Engineer: The target is a Dabb family protein from Acidobacteriota, possibly a single domain of it, and the binder is a nanobody, numbered sequentially along its chain.

Target sequence: MIRHIVLFKFNSNVTEAERAAVVAGFKAMPAAIAEIRDLEAGLNVVASPRAYDLALIVTFANRQDLERYVTHPAHLPAAQRGIDACAHIVSVDYETMH

Starting nanobody: QVQLQESGGGLVQPGGSLRLSCTASESLDNLLTMGWYRQISGKERELVARILFFFGLTDYSDSVKGRFTITRDNTKNTVYLQMNSLKRGDTAVYYCNAKLNDREVSEDIWGQGTQVTVSS

Where does the nanobody sit?

Analyst: It meets a helical stretch of the target carrying H75, A79, Q80, I83 and D84, strands carrying F8 and A87 to I89, and the loop around N11. CDR1 lies against I83, CDR2 spans helix and strands, and CDR3 runs beside A87 and H88. Every structure and binding verdict here comes from computation, with no experiment behind it.

Engineer: The first candidate changes the binder's D to Y at position 59 and K to M at position 99. How does it fare?

Analyst: It is predicted to destabilize the complex severely, and no reliable pose emerges. D59 in CDR2 hydrogen-bonds to the target's Q80, and K99 in CDR3 to the backbone of I83 and C86. Methionine cannot donate those bonds and tyrosine is much bulkier than aspartate, so either could be responsible.

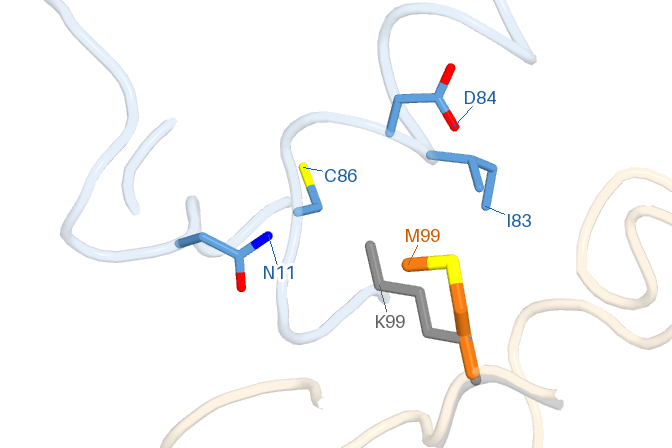
K to M at position 99 near target N11, I83, D84 and C86, with the old side chain gray, the new one orange and target residues blue. Only one of the repeated predictions is pictured each time, with dashes for its possible hydrogen bonds; some don't hold up in repeat predictions, and the text doesn't count them.

Engineer: What about D to S at position 102 and S to A at position 106, in CDR3?

Analyst: The pair is predicted to be neutral, so the starting design remains the incumbent. Position 102 keeps its backbone-to-backbone hydrogen bond with the target's A87, which needs no particular side chain. Position 106 trades contact with N11 for A87.

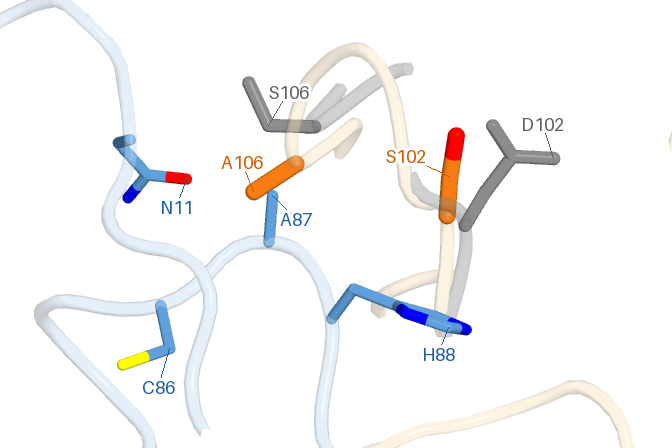
S to A at position 106 and D to S at position 102, with target N11, C86, A87 and H88.

Engineer: And F to Y at position 55, L to V at position 57 and D to Y at position 102?

Analyst: This is a far poorer predicted binder, with no dependable placement. The incumbent's F55 nestles among the target's F8, H75, A79, I83 and I89, while L57 rests on T71, H75 and L76. A hydroxyl may be unwelcome in that largely hydrophobic pocket, though the other mutations could also matter.

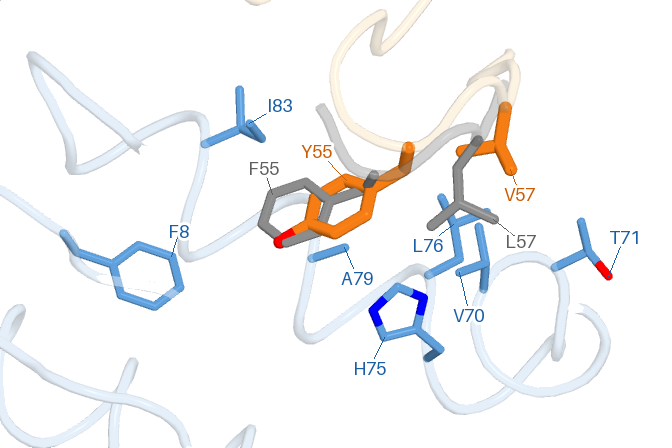
F to Y at position 55 and L to V at position 57, with target F8, H75, L76 and I83.

Engineer: Next come R to Y at position 50, F to I at position 54 and F to E at position 55.

Analyst: Predicted affinity is much lower, and the docking is uncertain. The binder's R50 forms a salt bridge with the target's D84, and F54 covers V6 and I89 to S91. Removing that bridge and putting a charge in the F55 pocket are both plausible costs.

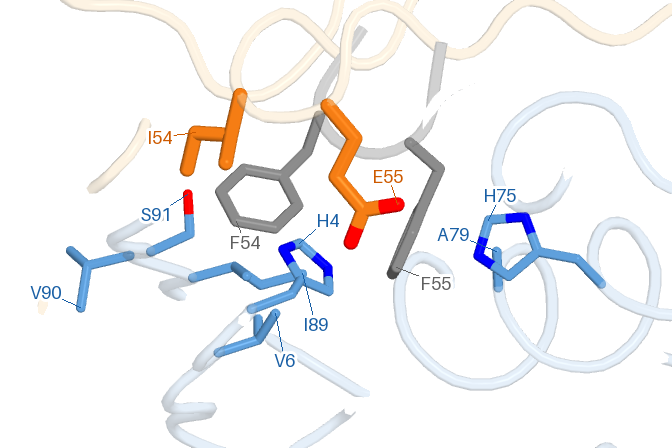
F to E at position 55 and F to I at position 54, with target V6, H75, A79 and I89.

Engineer: How about K to R at position 99, D to R at position 102 and R to L at position 103?

Analyst: These are predicted to be harmless but bring no gain, so the incumbent stays. R99 preserves the bonds to the target's backbone, and R102 the bond with A87. L103 removes a like charge near the target's K9 and still touches H88, but loses Y52. Those effects may be small or may cancel.

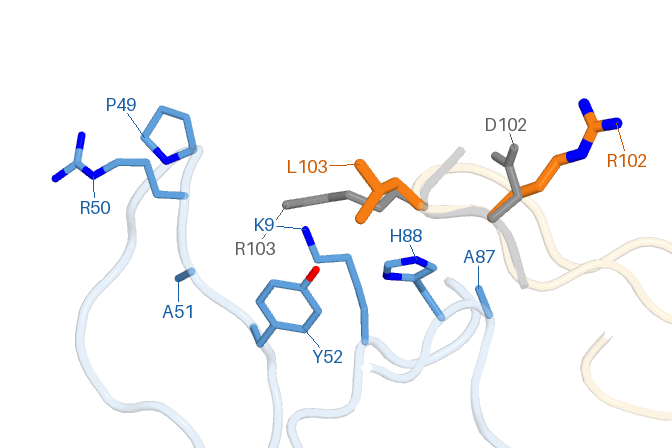
R to L at position 103 and D to R at position 102, with target K9, Y52, A87 and H88.

Engineer: What happens with T to V at position 33 and R to W at position 50?

Analyst: They are predicted to be strongly deleterious, leaving no trustworthy pose. T33 in CDR1 leans on the target's I83, which similarly sized valine could plausibly do too. Tryptophan cannot form a salt bridge with D84, making it the likelier cause.

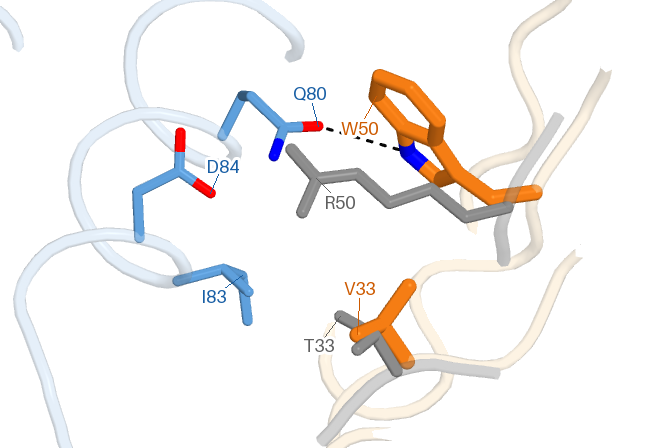
R to W at position 50 and T to V at position 33, with target Q80, I83 and D84.

Engineer: Take F to Y at position 54 with F to V at position 55.

Analyst: That candidate is a poorer predicted binder. Y54 retains only the target's I89, and V55 only H75. The binder's L32 and T33 also lose I83, and L52 loses A79. Valine seems too short to fill the pocket, which could loosen the surrounding packing.

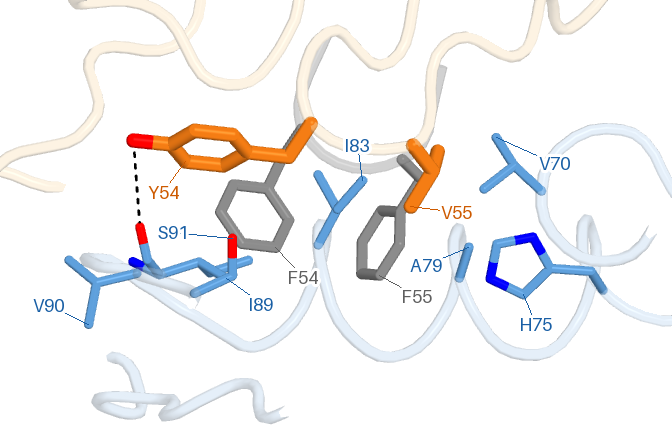
F to V at position 55 and F to Y at position 54, with target H75, A79, I83 and I89.

Engineer: And R to H at position 50 with D to L at position 102?

Analyst: The complex is predicted to be greatly destabilized, with no clear binding arrangement. Histidine is shorter than arginine and usually uncharged, a weak substitute opposite the target's D84. Every replacement of R50 so far accompanies a large drop, though always alongside other mutations, here one at the bond to A87.

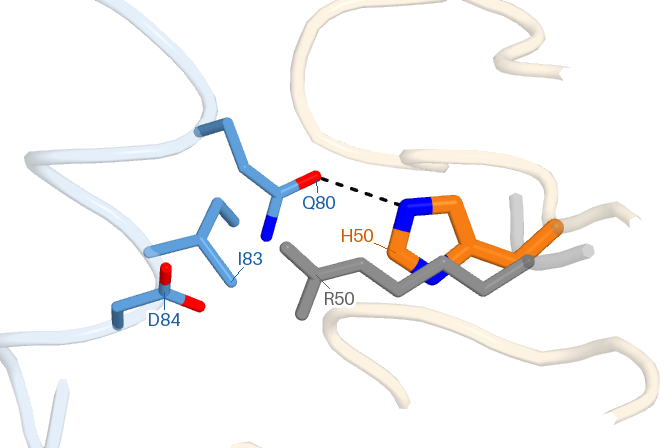
R to H at position 50, with target Q80, I83 and D84.

Engineer: What of L to I at position 28 and V to P at position 105?

Analyst: Predicted affinity is essentially unchanged, and the incumbent stands. Neither residue at position 28 makes lasting contact with the target. V105 only grazes A87 and proline has no persistent partner, so little is gained or lost.

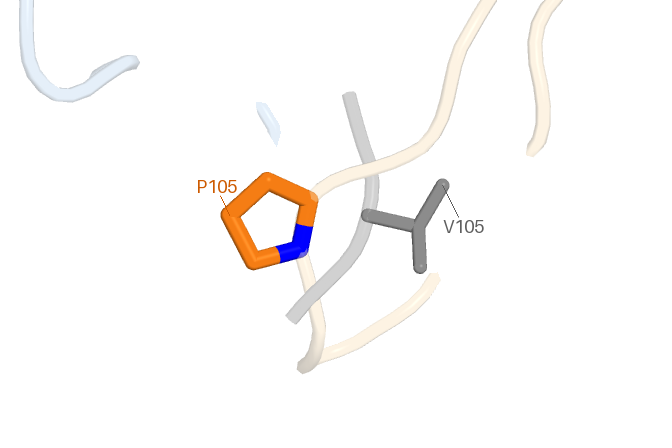
V to P at position 105, with no target residue near enough to draw.

Engineer: Now L to F at position 28, N to Q at position 101 and D to T at position 102.

Analyst: Together they are predicted to be beneficial, and this becomes the incumbent. F28 stays off the interface, Q101 keeps contact with the target's H88 and a bond to the I89 backbone, and T102 keeps the A87 bond. Elsewhere, the binder's S106 gains hydrogen bonds to N11 and L32 shifts from I89 to C86, while F54 loses V90 and K99 its bond to I83. CDR3 may sit better, but no single mutation can take the credit.

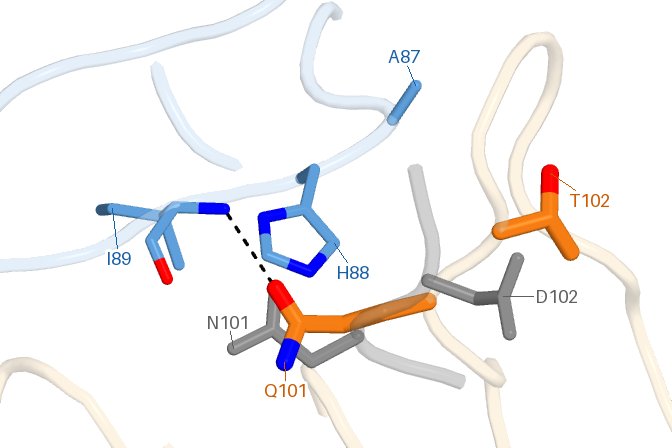
N to Q at position 101 and D to T at position 102, with target A87, H88 and I89.

Engineer: From there, how do L to M at position 32, F to Y at position 54 and S to A at position 106 do?

Analyst: Predicted affinity is lower. M32 extends its contacts to the target's A87 and I89, but Y54 loses V6 and S91. A106 keeps only its backbone bond to N11, losing the other bonds to N11 and C86. Alanine is tolerated here earlier, so the serine hydroxyl may matter only once it has partners.

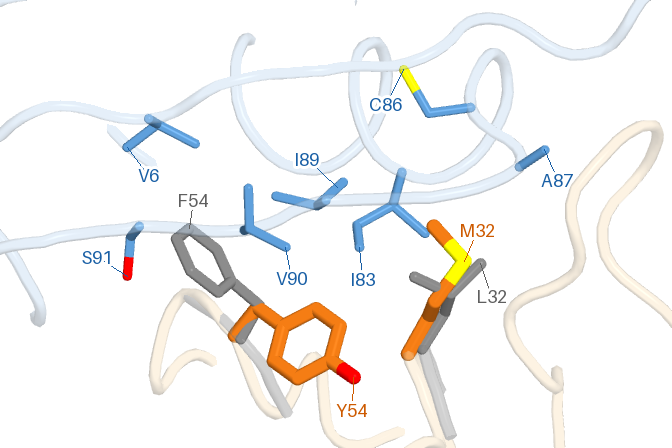
L to M at position 32 and F to Y at position 54, with target V6, I83, I89 and S91.

Engineer: Consider G to Y at position 56, L to S at position 57 and T to Y at position 58.

Analyst: The set is predicted to be neutral and is not kept. Y56 settles on the target's V70, and S57 exchanges leucine's packing for hydrogen bonds to H75 and the V70 backbone. Y58 only brushes L76, as threonine does. The binder's F54 loses V6 and S91, perhaps offsetting any gain.

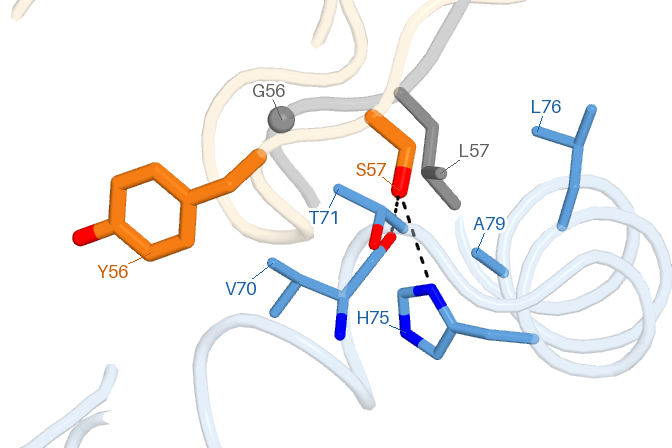
L to S at position 57 and G to Y at position 56, with target V70, T71, H75 and L76.

Engineer: What about L to S at position 32, L to Y at position 52 and T to F at position 102?

Analyst: They are predicted to be very harmful, and the binder finds no convincing position. Both leucines press on the target's I83, with L32 also against C86 and L52 against A79. Serine may leave a gap and tyrosine may crowd the helix, while phenylalanine adds bulk beside A87.

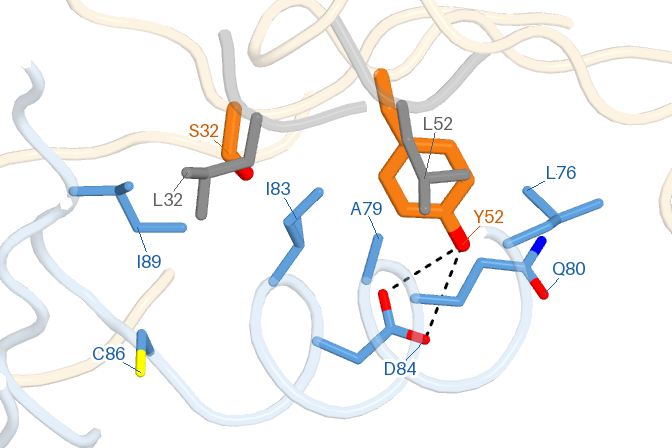
L to Y at position 52 and L to S at position 32, with target A79, I83 and C86.

Engineer: And F to W at position 54 with T to D at position 58?

Analyst: A much poorer predicted binder results. W54 leaves the target's V6, I89 and S91 and just skims V70, while D58 remains marginal at L76. Despite new contacts elsewhere, the binder's F55 loses F8 and I89, suggesting that the larger ring pulls its neighbor partly out of the pocket.

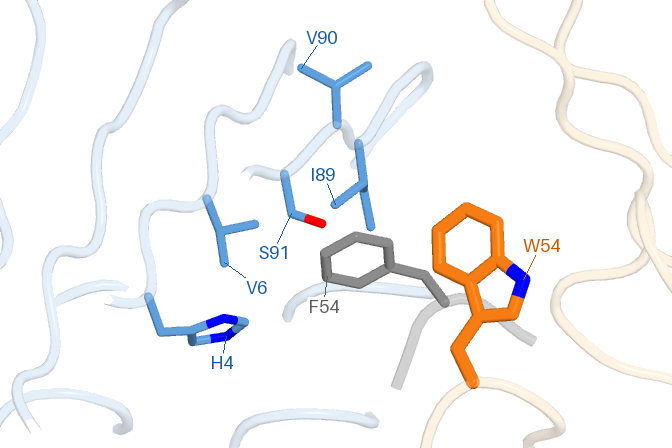
F to W at position 54, with target V6, I89, V90 and S91.

Engineer: Next are T to G at position 102 and E to K at position 104.

Analyst: This pair is predicted to stabilize the complex, giving a new incumbent. Both positions keep their backbone bonds, 102 with the target's A87 and 104 with S12, so the contacts don't explain the gain. Glycine's flexibility or the charge reversal might contribute.

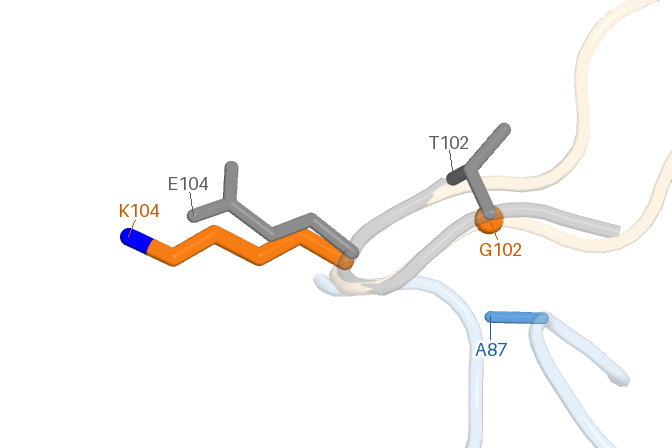
E to K at position 104 and T to G at position 102, with target A87.

Engineer: How do G to W at position 102 and V to T at position 105 compare?

Analyst: Predicted affinity falls sharply. W102 loses the backbone bond with the target's A87, T105 gives up valine's contact with N11, and the binder's K104 loses its bond with S12. A bulky ring may push CDR3 away from the strand.

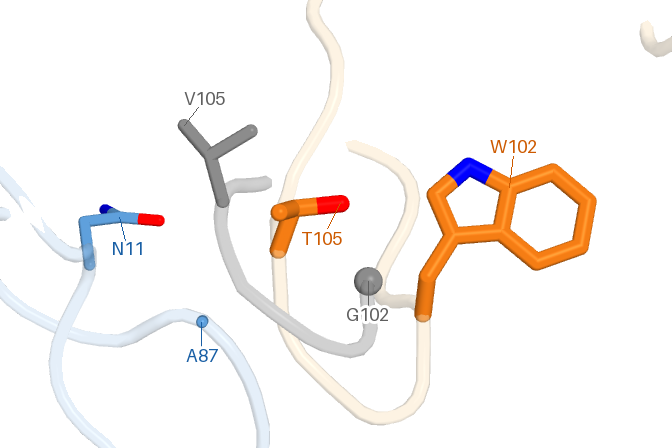
G to W at position 102 and V to T at position 105, with target N11 and A87.

Engineer: What about F to V at position 54, Q to F at position 101 and K to R at position 104?

Analyst: The combination is predicted to be highly deleterious, and its pose is unresolved. Phenylalanine lacks the amide with which Q101 can bond to the target's I89 backbone. Valine also shrinks the side chain facing V6, I89 and S91, and arginine alters the residue paired with S12, so the cause is unclear.

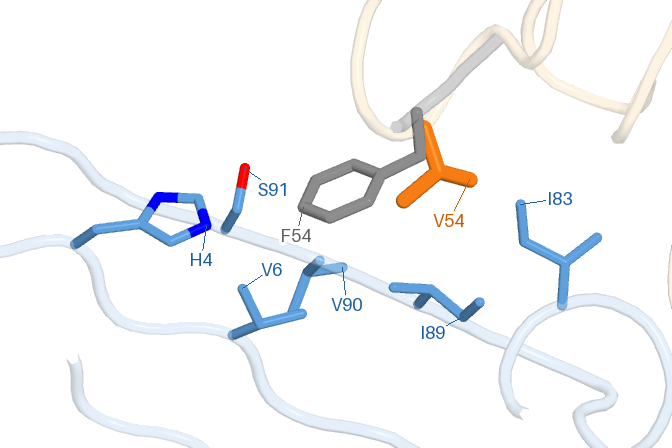
F to V at position 54, with target V6, I83, I89 and S91.

Engineer: And F to V at position 54 with V to D at position 105?

Analyst: This is a better predicted binder and takes over as the incumbent. V54 touches only the target's I89, but D105 replaces packing on N11 with hydrogen bonds to S12, including its backbone. Those may outweigh the binder's losses, which include K104's bond to S12 and L57's contact with T71. Since V54 is tolerated here, the preceding drop probably involves position 101 or 104.

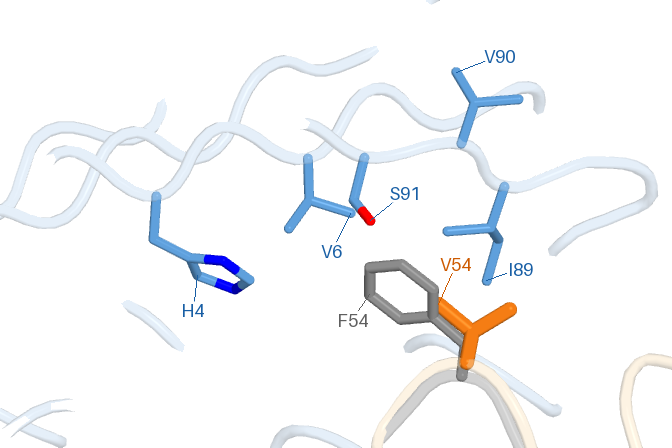
F to V at position 54, with target V6, I89, V90 and S91.

Engineer: What follows from V to I at position 54 and D to S at position 105?

Analyst: They are predicted to destabilize the complex substantially. I54 adds contact with the target's V90, but S105 no longer holds S12, and the binder's S106 loses its bonds to N11. That suggests aspartate secures this part of CDR3, though isoleucine cannot be cleared.

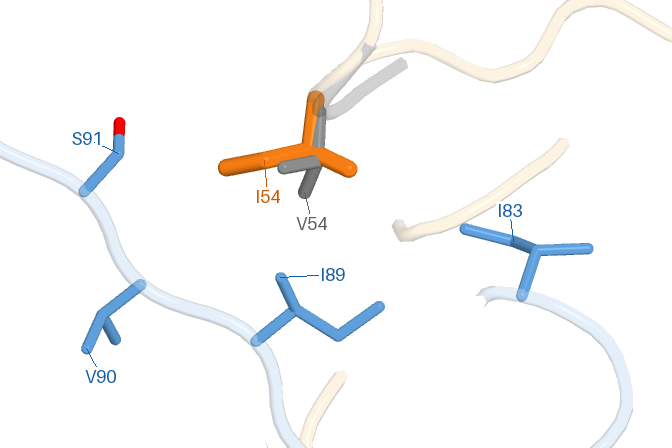
V to I at position 54, with target I83, I89, V90 and S91.

Engineer: Which design is best overall?

Analyst: The one carrying F28, V54, Q101, G102, K104 and D105. It is a far better predicted binder than the start, with a confidently modelled interface.

Final sequence: QVQLQESGGGLVQPGGSLRLSCTASESFDNLLTMGWYRQISGKERELVARILFVFGLTDYSDSVKGRFTITRDNTKNTVYLQMNSLKRGDTAVYYCNAKLQGRKDSEDIWGQGTQVTVSS

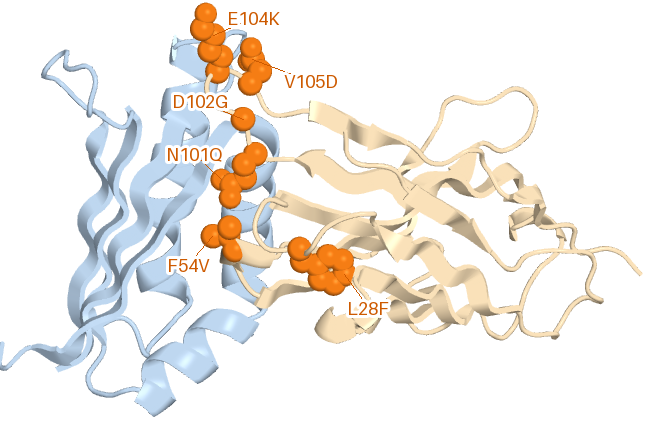
The whole final complex, with the target pale blue, the binder pale orange and side chains that differ from the start as orange spheres.

Engineer: So what does this target want from a binder?

Analyst: The predictions favor a hydrophobic core with polar anchors around it, though the mutations come in groups and each position's role is inferred. The binder's F55 fills the pocket lined by the target's F8, F26, H75, A79, I83 and I89, supported by L32, T33 and L52 around I83 and a modest hydrophobic residue at position 54. At the edge, they favor arginine at position 50 opposite the target's D84 and aspartate at position 59 opposite Q80.

In CDR3, they favor an amide at position 101 for the target's H88 and I89, a small residue at position 102 pairing with the A87 backbone, and D105 and S106 bonding to S12 and N11. They disfavor losing the salt bridge, making position 55 smaller or more polar, enlarging the ring at position 54, and placing aromatics at positions 101 or 102.